# Substitutions in a minibinder against a PucR helix-turn-helix domain protein

The surface covered by the binder was a largely hydrophobic stretch of helix with charged residues along its edges. It belonged to a PucR C-terminal helix-turn-helix domain-containing protein from a bioreactor metagenome, and the sequence may represent just one domain.

Target: MKNPEVLRELEGEFLGPLREYDAKNGTDLISTLRCYLENDASVQLLSSLTGVHRNTINYKIKQIRRILGRELTEEHKLKLLLAFYMQDLLK

Starting binder, 89 residues: SDEEEELEELLAEFDTQVKKVLKIVAKGGELSEEDEEKAAELAGVVEELSGDKEIAAEFVEILLQMPPEEGKKVAKKTKKELKKIKKAQ

Co-folded model of the target and the binder:
């Protein structure tokens, strides 16, 4: 069975605010967050793989933190990563 | 230390159980009773590493539904995060 409570919590605390910001501003912060988490939460690794300069990635991560207003714990990072994978499977 | 050895043993068990579940996916078809037991064993290891039944259930569900090659990549990333979670406990 699906576990909708996990998705609901992450949507309310993390994904909803970022989705709203991206929609209003034409930005890609959710996509950036996903790539960041998939690459060990490493700006350097993400920069190497994408060719995007570290300064640009750092700026976007800083925006993500500002919008969320809170720290991402290691548990939150894993839950978000799994939520992204589950979303892929539901498409 | 004893704590570090216990963690490495649990992570090695994670690797072992992931391999078993990926074989189930590669085989295809409906899950046998034996297959469900292997999936439950993996969930148990993930729960012990994460302290969270929901993380364990979601991870196993994801692995059972994606191609083995992609599941292997997901398991590697998940293992890294589980190690961090366990060390913080």
């Amino acid at each position: 069975m699906k576990n909708p409570e996990v998705l609901r919590e992450l949507e309310g605390e993390f994904l909803g605010p970022l989705r709203e910001y991206d929609a209003k501003n034409g930005t890609d912060l959710i996509s950036t967050l996903r790539c960041y988490l998939e690459n060990d939460a490493s700006v350097q690794l993400l920069s190497s793989l994408t060719g995007v300069h570290r300064n640009t990635i750092n700026y976007k991560i800083k925006q993500i933190r500002r919008i969320l207003g809170r720290e991402l714990t290691e548990e939150h990072k894993l839950k978000l990563l799994l939520a992204f994978y589950m979303q892929d499977l539901l498409k | 230390s004893d704590e570090e050895e216990e963690l490495e043993e649990l992570l090695a068990e994670f690797d072992t159980q992931v391999k078993k579940v990926l074989k189930i996916v590669a085989k295809g078809g409906e899950l046998s009773e034996e297959d469900e037991e292997k999936a439950a064993e993996l969930a148990g290891v993930v729960e012990e590493l994460s302290g969270d039944k929901e993380i364990a259930a979601e991870f196993v569900e994801i692995l059972l539904q994606m191609p083995p090659e992609e599941g292997k990549k997901v398991a590697k990333k998940t293992k890294k995060e589980l190690k961090k979670i366990k060390k913080a406990q």

Binder helices 3 and 4 lay across target L78, L82, Y85, M86 and L89, with target E38, D40, E74, E75 and K79 around them. All structures and outcomes here were computed, and none was measured at the bench. Each substitution was made in the baseline, the best design up to that step.

## Step 1: I55→F

Binder I55, in helix 3, packed against target L78 and K79. Introduced into the baseline, I55→F produced a large loss in predicted binding. The ring touched target L78 and L82 but not K79, and binder E58 and F59 both came off target L82. The added bulk probably disturbed how the helix sat.

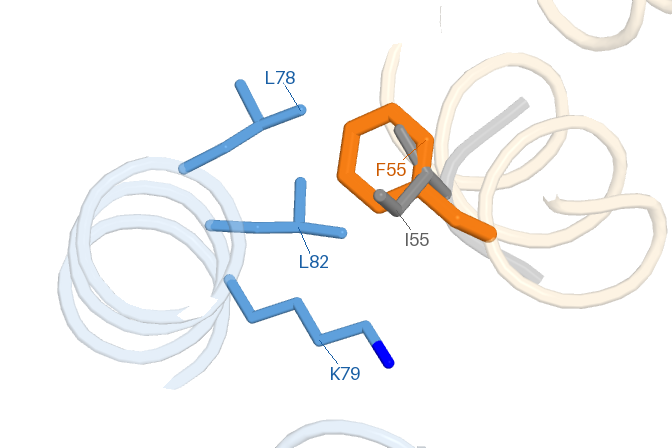
Binder I55→F with target L78, K79 and L82, showing the old side chain in gray, the new one in orange and target residues in blue. Each close-up shows one of several predicted models, with close polar atoms joined by dashes; the text counts only contacts that most of the models share.

## Step 2: F59→V

Binder F59, also in helix 3, rested on target L82. When F59→V was examined, predicted binding was essentially unaffected, and the baseline stayed. Valine still reached target L82, suggesting that an aromatic ring was not required.

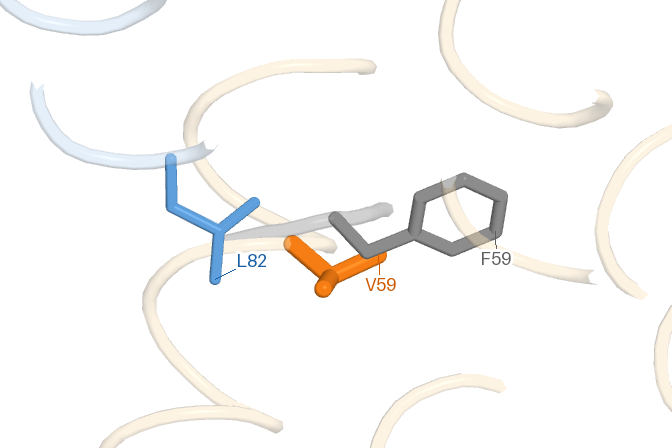
Binder F59→V beside target L82.

## Step 3: E58→A

Binder E58, in helix 3, lay against target L82. The takeaway for E58→A was that predicted binding improved, and this became the baseline. Alanine touched target M86, while binder E54 moved from target V6 to F14 and formed a salt bridge with target K79. Removing a carboxylate from hydrophobic surroundings probably let the helix settle more favorably.

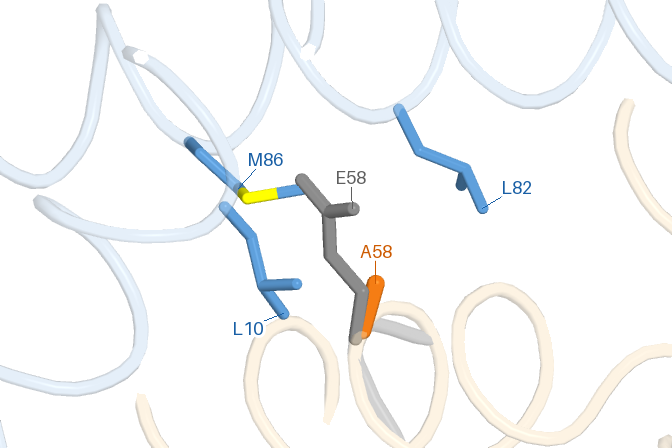
Binder E58→A with target L10, L82 and M86, the old binder laid onto the new pose.

## Step 4: I85→V

Binder I85, in helix 4, contacted target E74, E75 and L78. I85→V strengthened modelled binding and was carried forward. Valine kept the same partners, and farther away binder E61 gained contacts with target K2 and N3, including a hydrogen bond to the N3 backbone. The shorter side chain may have allowed a small repositioning, though its own contacts did not explain the gain.

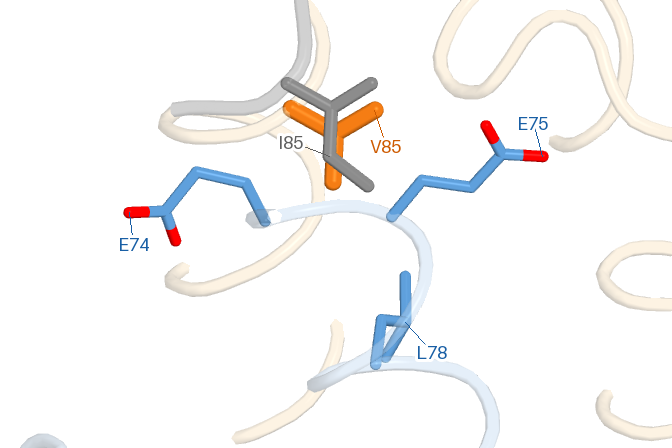
Binder I85→V with target E74, E75 and L78.

## Step 5: E54→K

Binder E54, in helix 3, touched target L10 and paired with target K79, but sat near the like charge of target E13. Placed in the baseline, E54→K produced no net change in predicted binding and was not kept. Lysine retained target L10 and formed a salt bridge with E13 instead of K79. One ion pair apparently stood in for the other.

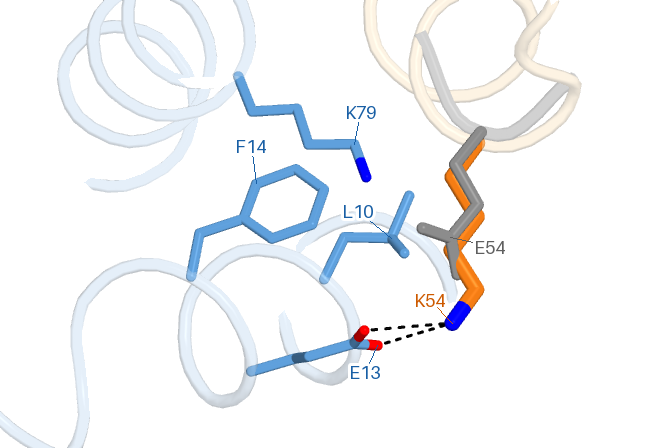
Binder E54→K with target L10, E13, F14 and K79.

## Step 6: L64→A

Binder L64, in helix 3, touched target M1. With L64→A, computed binding was about the same, so the baseline stood. Alanine contacted target M1 and K2, and binder E61 gained a hydrogen bond to the K2 backbone. Leucine's bulk seemed to contribute little against this terminal loop.

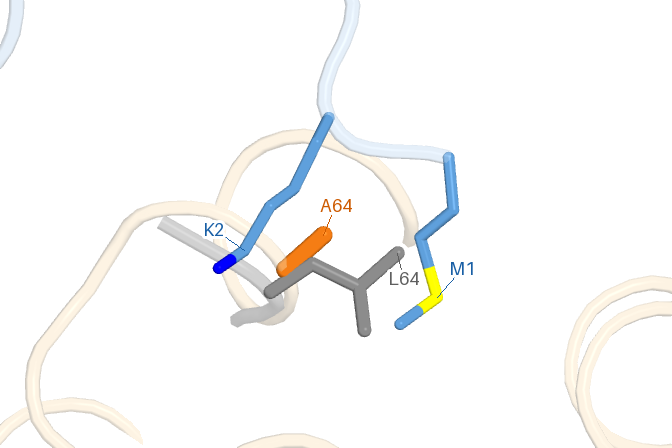
Binder L64→A with target M1 and K2.

## Step 7: F59→R

Binder F59 still packed on target L82. For F59→R, predicted binding deteriorated sharply. Arginine only grazed target L82, binder A58 lost target M86, and the salt bridge from binder E54 to target K79 disappeared. Since valine had been tolerated, the likely problem was a long, charged side chain in a nonpolar setting.

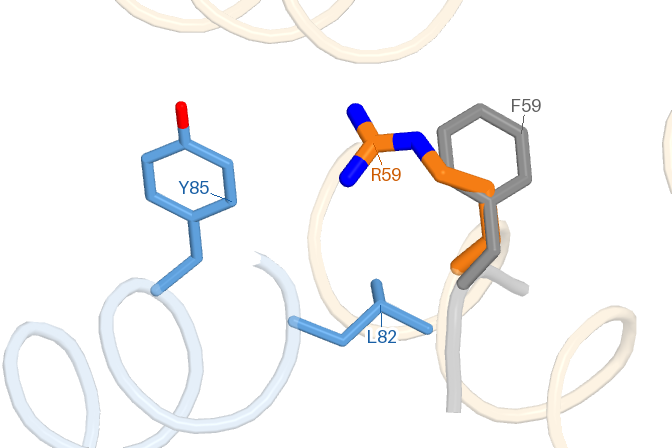
Binder F59→R with target L82 and Y85.

## Step 8: I55→T

Binder I55 sat against target L78 and K79. I55→T left expected binding roughly unchanged and was not adopted. Threonine held on to target L78 but no longer reached K79. Read alongside step 1, this suggested that the site accepted a compact, beta-branched residue, even a polar one, more readily than a ring.

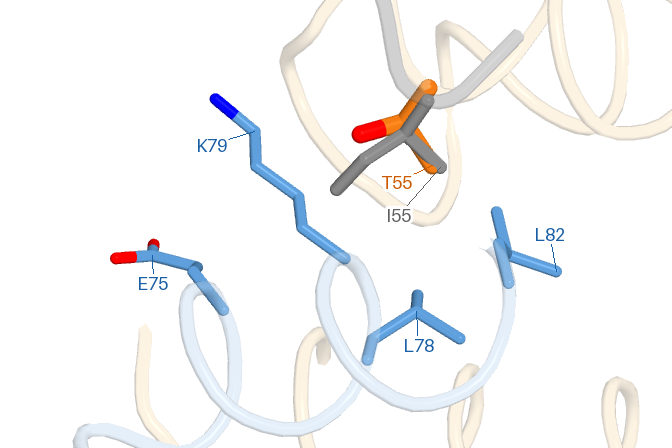
Binder I55→T with target E75, L78, K79 and L82.

## Step 9: F59→L

The contact at stake was again binder F59 on target L82. In the baseline, F59→L produced no appreciable change in predicted binding, and phenylalanine stayed. Leucine made little contact with target L82, while binder Q65 gained a hydrogen bond to the backbone of target N3. Arginine had also made little contact, so its penalty more plausibly came from charge than from lost packing.

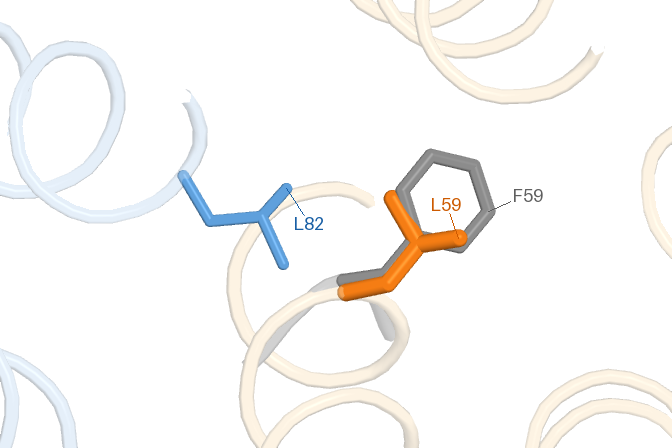
Binder F59→L beside target L82.

## Step 10: E81→L

Binder E81, in helix 4, packed on target L78 close to the like charges of target D40 and E74. E81→L was examined next, and modelled binding was diminished by it. Leucine touched target L78 and L81, but binder K77 lost target L81 and its salt bridge to target D40, and binder V85 lost target L78. These losses may have outweighed the relief of repulsion.

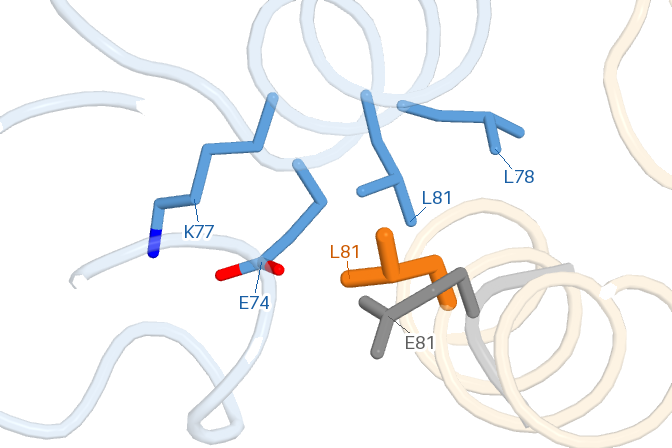
Binder E81→L with target E74, K77, L78 and L81.

## Step 11: L82→Q

Binder L82, in helix 4, packed against target L78. The result for L82→Q was a steep deterioration in predicted binding. The variant could not be placed reliably on the target, so its contacts could not be read. A polar amide probably suited this hydrophobic site poorly, and might also have disturbed the binder's own packing.

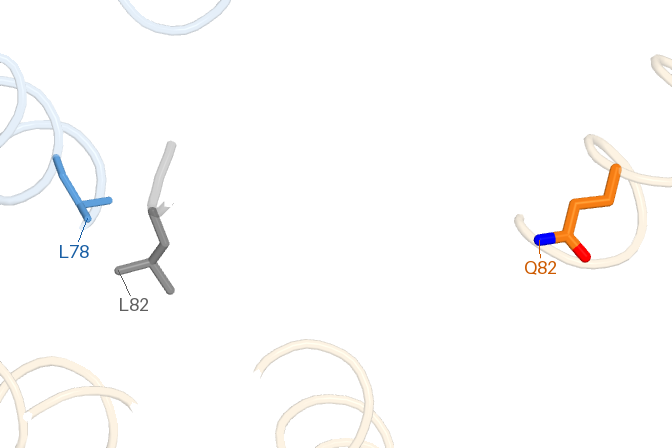
Binder L82→Q with target L78, the variant laid onto the earlier design's pose.

## Step 12: L82→K

The same binder leucine, resting on target L78, was replaced with lysine. L82→K greatly weakened predicted binding. Again no trustworthy arrangement of the complex emerged. Together with glutamine, this pointed to a need for a nonpolar side chain here.

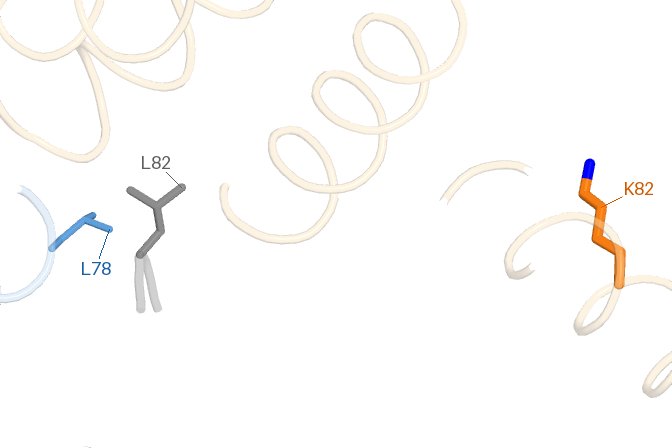
Binder L82→K with target L78, the variant laid onto the earlier design's pose.

## Step 13: E61→Y

Binder E61, in helix 3, touched target K2, N3 and L7 and hydrogen-bonded to the N3 backbone. Introduced into the baseline, E61→Y produced a loss in computed binding. Tyrosine contacted target M1 and K2 without that hydrogen bond, and binder E54 lost target L10 and its salt bridge to target K79. The large ring may have shifted helix 3.

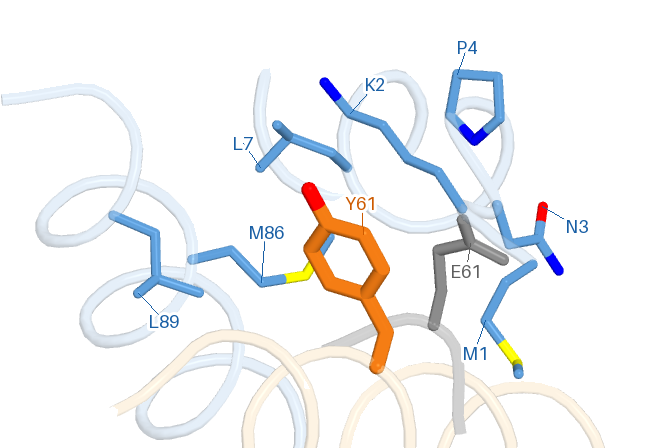
Binder E61→Y with target M1, K2, N3, P4, L7, M86 and L89.

## Step 14: L82→Y

Binder L82 had target L78 as its partner. When L82→Y was examined, predicted binding was diminished, though less than with glutamine or lysine. Tyrosine kept target L78, but binder F59 left target L82, and binder K77 and K80 lost their salt bridges to target D40. The ring probably supplied some nonpolar surface while fitting less well than leucine.

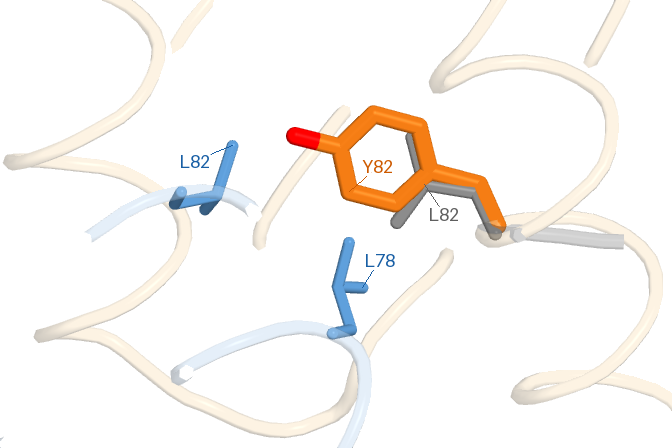
Binder L82→Y with target L78 and L82.

## Step 15: D52→I

Binder D52, in a loop before helix 3, formed a salt bridge with target K79 near the like charge of target E75. The takeaway for D52→I was that expected binding deteriorated. Isoleucine packed against both target residues, and binder F59 lost target L82. Nonpolar contact at this charged edge apparently could not replace the ion pair.

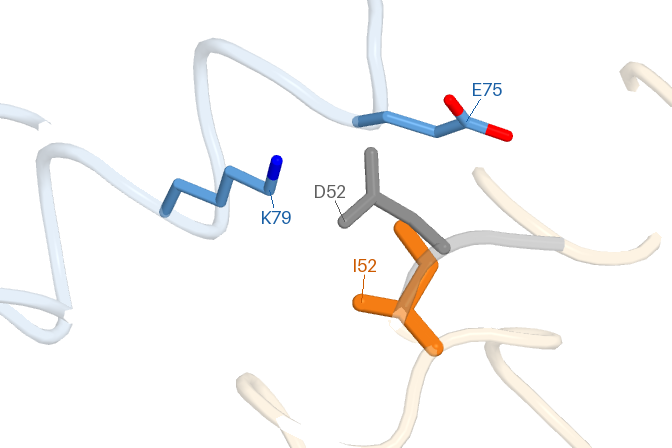
Binder D52→I with target E75 and K79.

## Step 16: E61→N

Binder E61 lay against target K2, N3 and L7, with a hydrogen bond to the N3 backbone. E61→N left predicted binding about where it was and was not retained. Asparagine preserved the hydrogen bond and touched target V6. Given the tyrosine result, modest size and polarity seemed to matter more than charge.

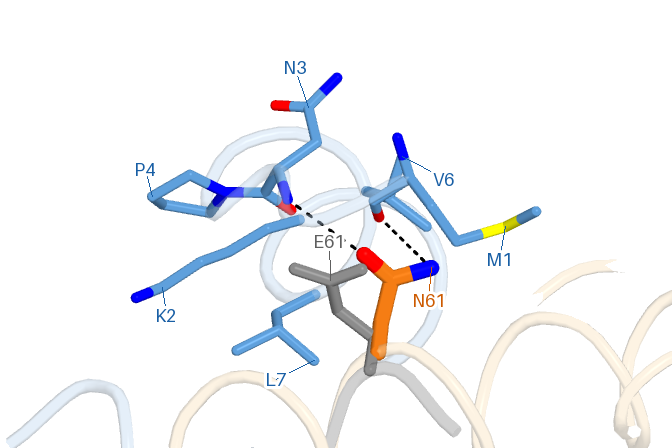
Binder E61→N with target M1, K2, N3, P4, V6 and L7.

## Step 17: K27→E

Binder K27, in helix 1, had no persistent contact with the target. Added to the baseline, K27→E produced no net change in modelled binding, and lysine remained. Glutamate made no lasting contact either, so the charge reversal was probably too remote to matter.

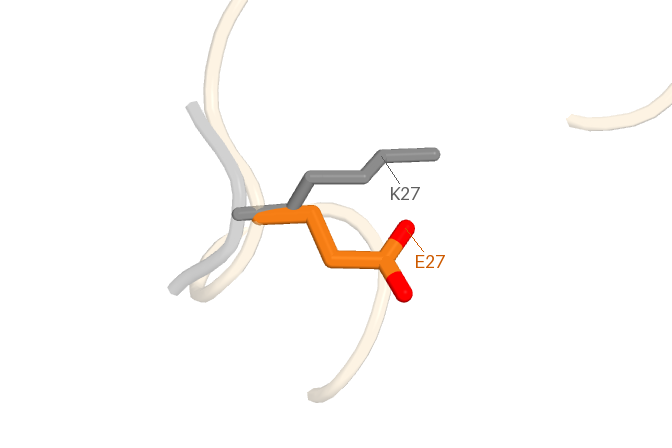
Binder K27→E, with no target residue close enough to be drawn.

## Step 18: A58→M

Binder A58, from step 3, touched target M86. When A58→M was examined, predicted binding was enhanced, and the variant became the baseline. Methionine reached target F14, K79, L82, A83 and M86, although binder E61 lost its hydrogen bond to target N3 and binder E54 lost target L10. The flexible, nonpolar chain appeared to fill a pocket that alanine left empty and glutamate suited poorly.

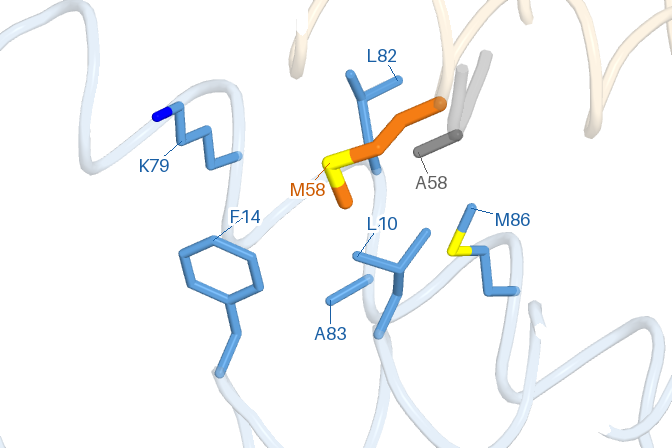
Binder A58→M with target L10, F14, K79, L82, A83 and M86.

## Step 19: Q65→E

Binder Q65, in helix 3, rested on target L89. For Q65→E, computed binding held steady, and glutamine was kept. Glutamate retained target L89 and added M1 and K2, with a hydrogen bond to the K2 backbone. These contacts may have counted for little because chain ends tend to be mobile.

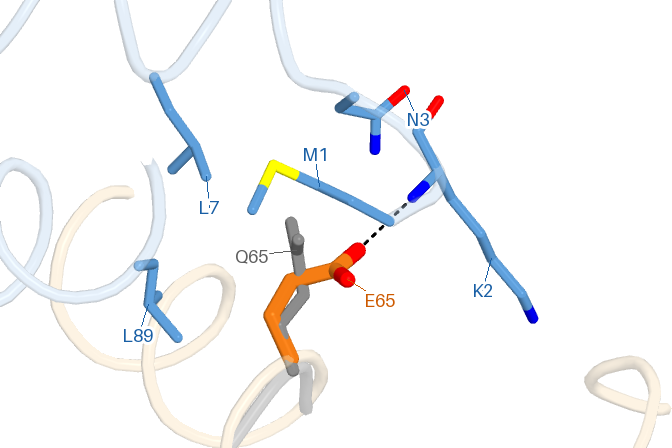
Binder Q65→E with target M1, K2, N3, L7 and L89.

## The final design and the target's preferences

The best design came from step 18 and differed from the start by E58→M and I85→V. Its interface was modelled with confidence, and its predicted binding was far better than the starting binder's.

Final binder: SDEEEELEELLAEFDTQVKKVLKIVAKGGELSEEDEEKAAELAGVVEELSGDKEIAAMFVEILLQMPPEEGKKVAKKTKKELKKVKKAQ

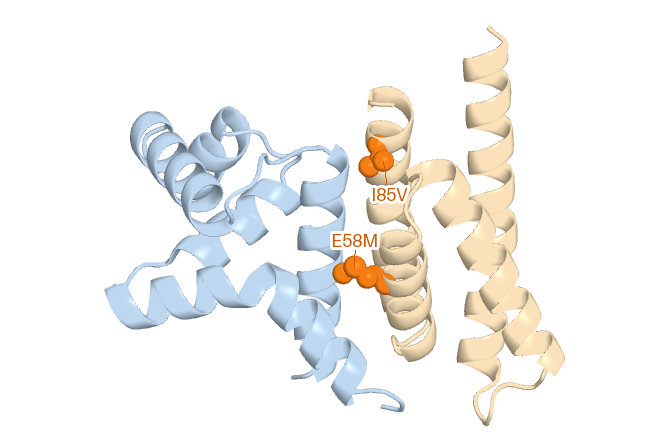
The whole final complex, with the target in pale blue, the binder in pale orange and side chains that differ from the start as orange spheres.

The predictions favored nonpolar side chains of the right size at the center of the interface. Binder position 58 did best with methionine, reaching among target F14, L82, A83 and M86. Around target L78, they favored leucine at binder 82, valine over isoleucine at 85, and compact isoleucine or threonine at 55. Binder 59 accepted phenylalanine, leucine or valine. Binder I62, M66 and V74 covered target Y85 and its surroundings but were never varied.

At the edges, the predictions favored keeping binder D52 paired with target K79, and the poorer variants at 81 and 82 suggested preserving the salt bridges from binder K77 and K80 to target D40. Binder 61 suited glutamate or asparagine, while the substitutions tried at 27, 54, 64 and 65 made little difference. The changes to avoid, by these predictions, were charge at binder 58, 59 or 82, a polar amide at 82, added aromatic bulk at 55, 61 or 82, and hydrophobic replacements for D52 or E81.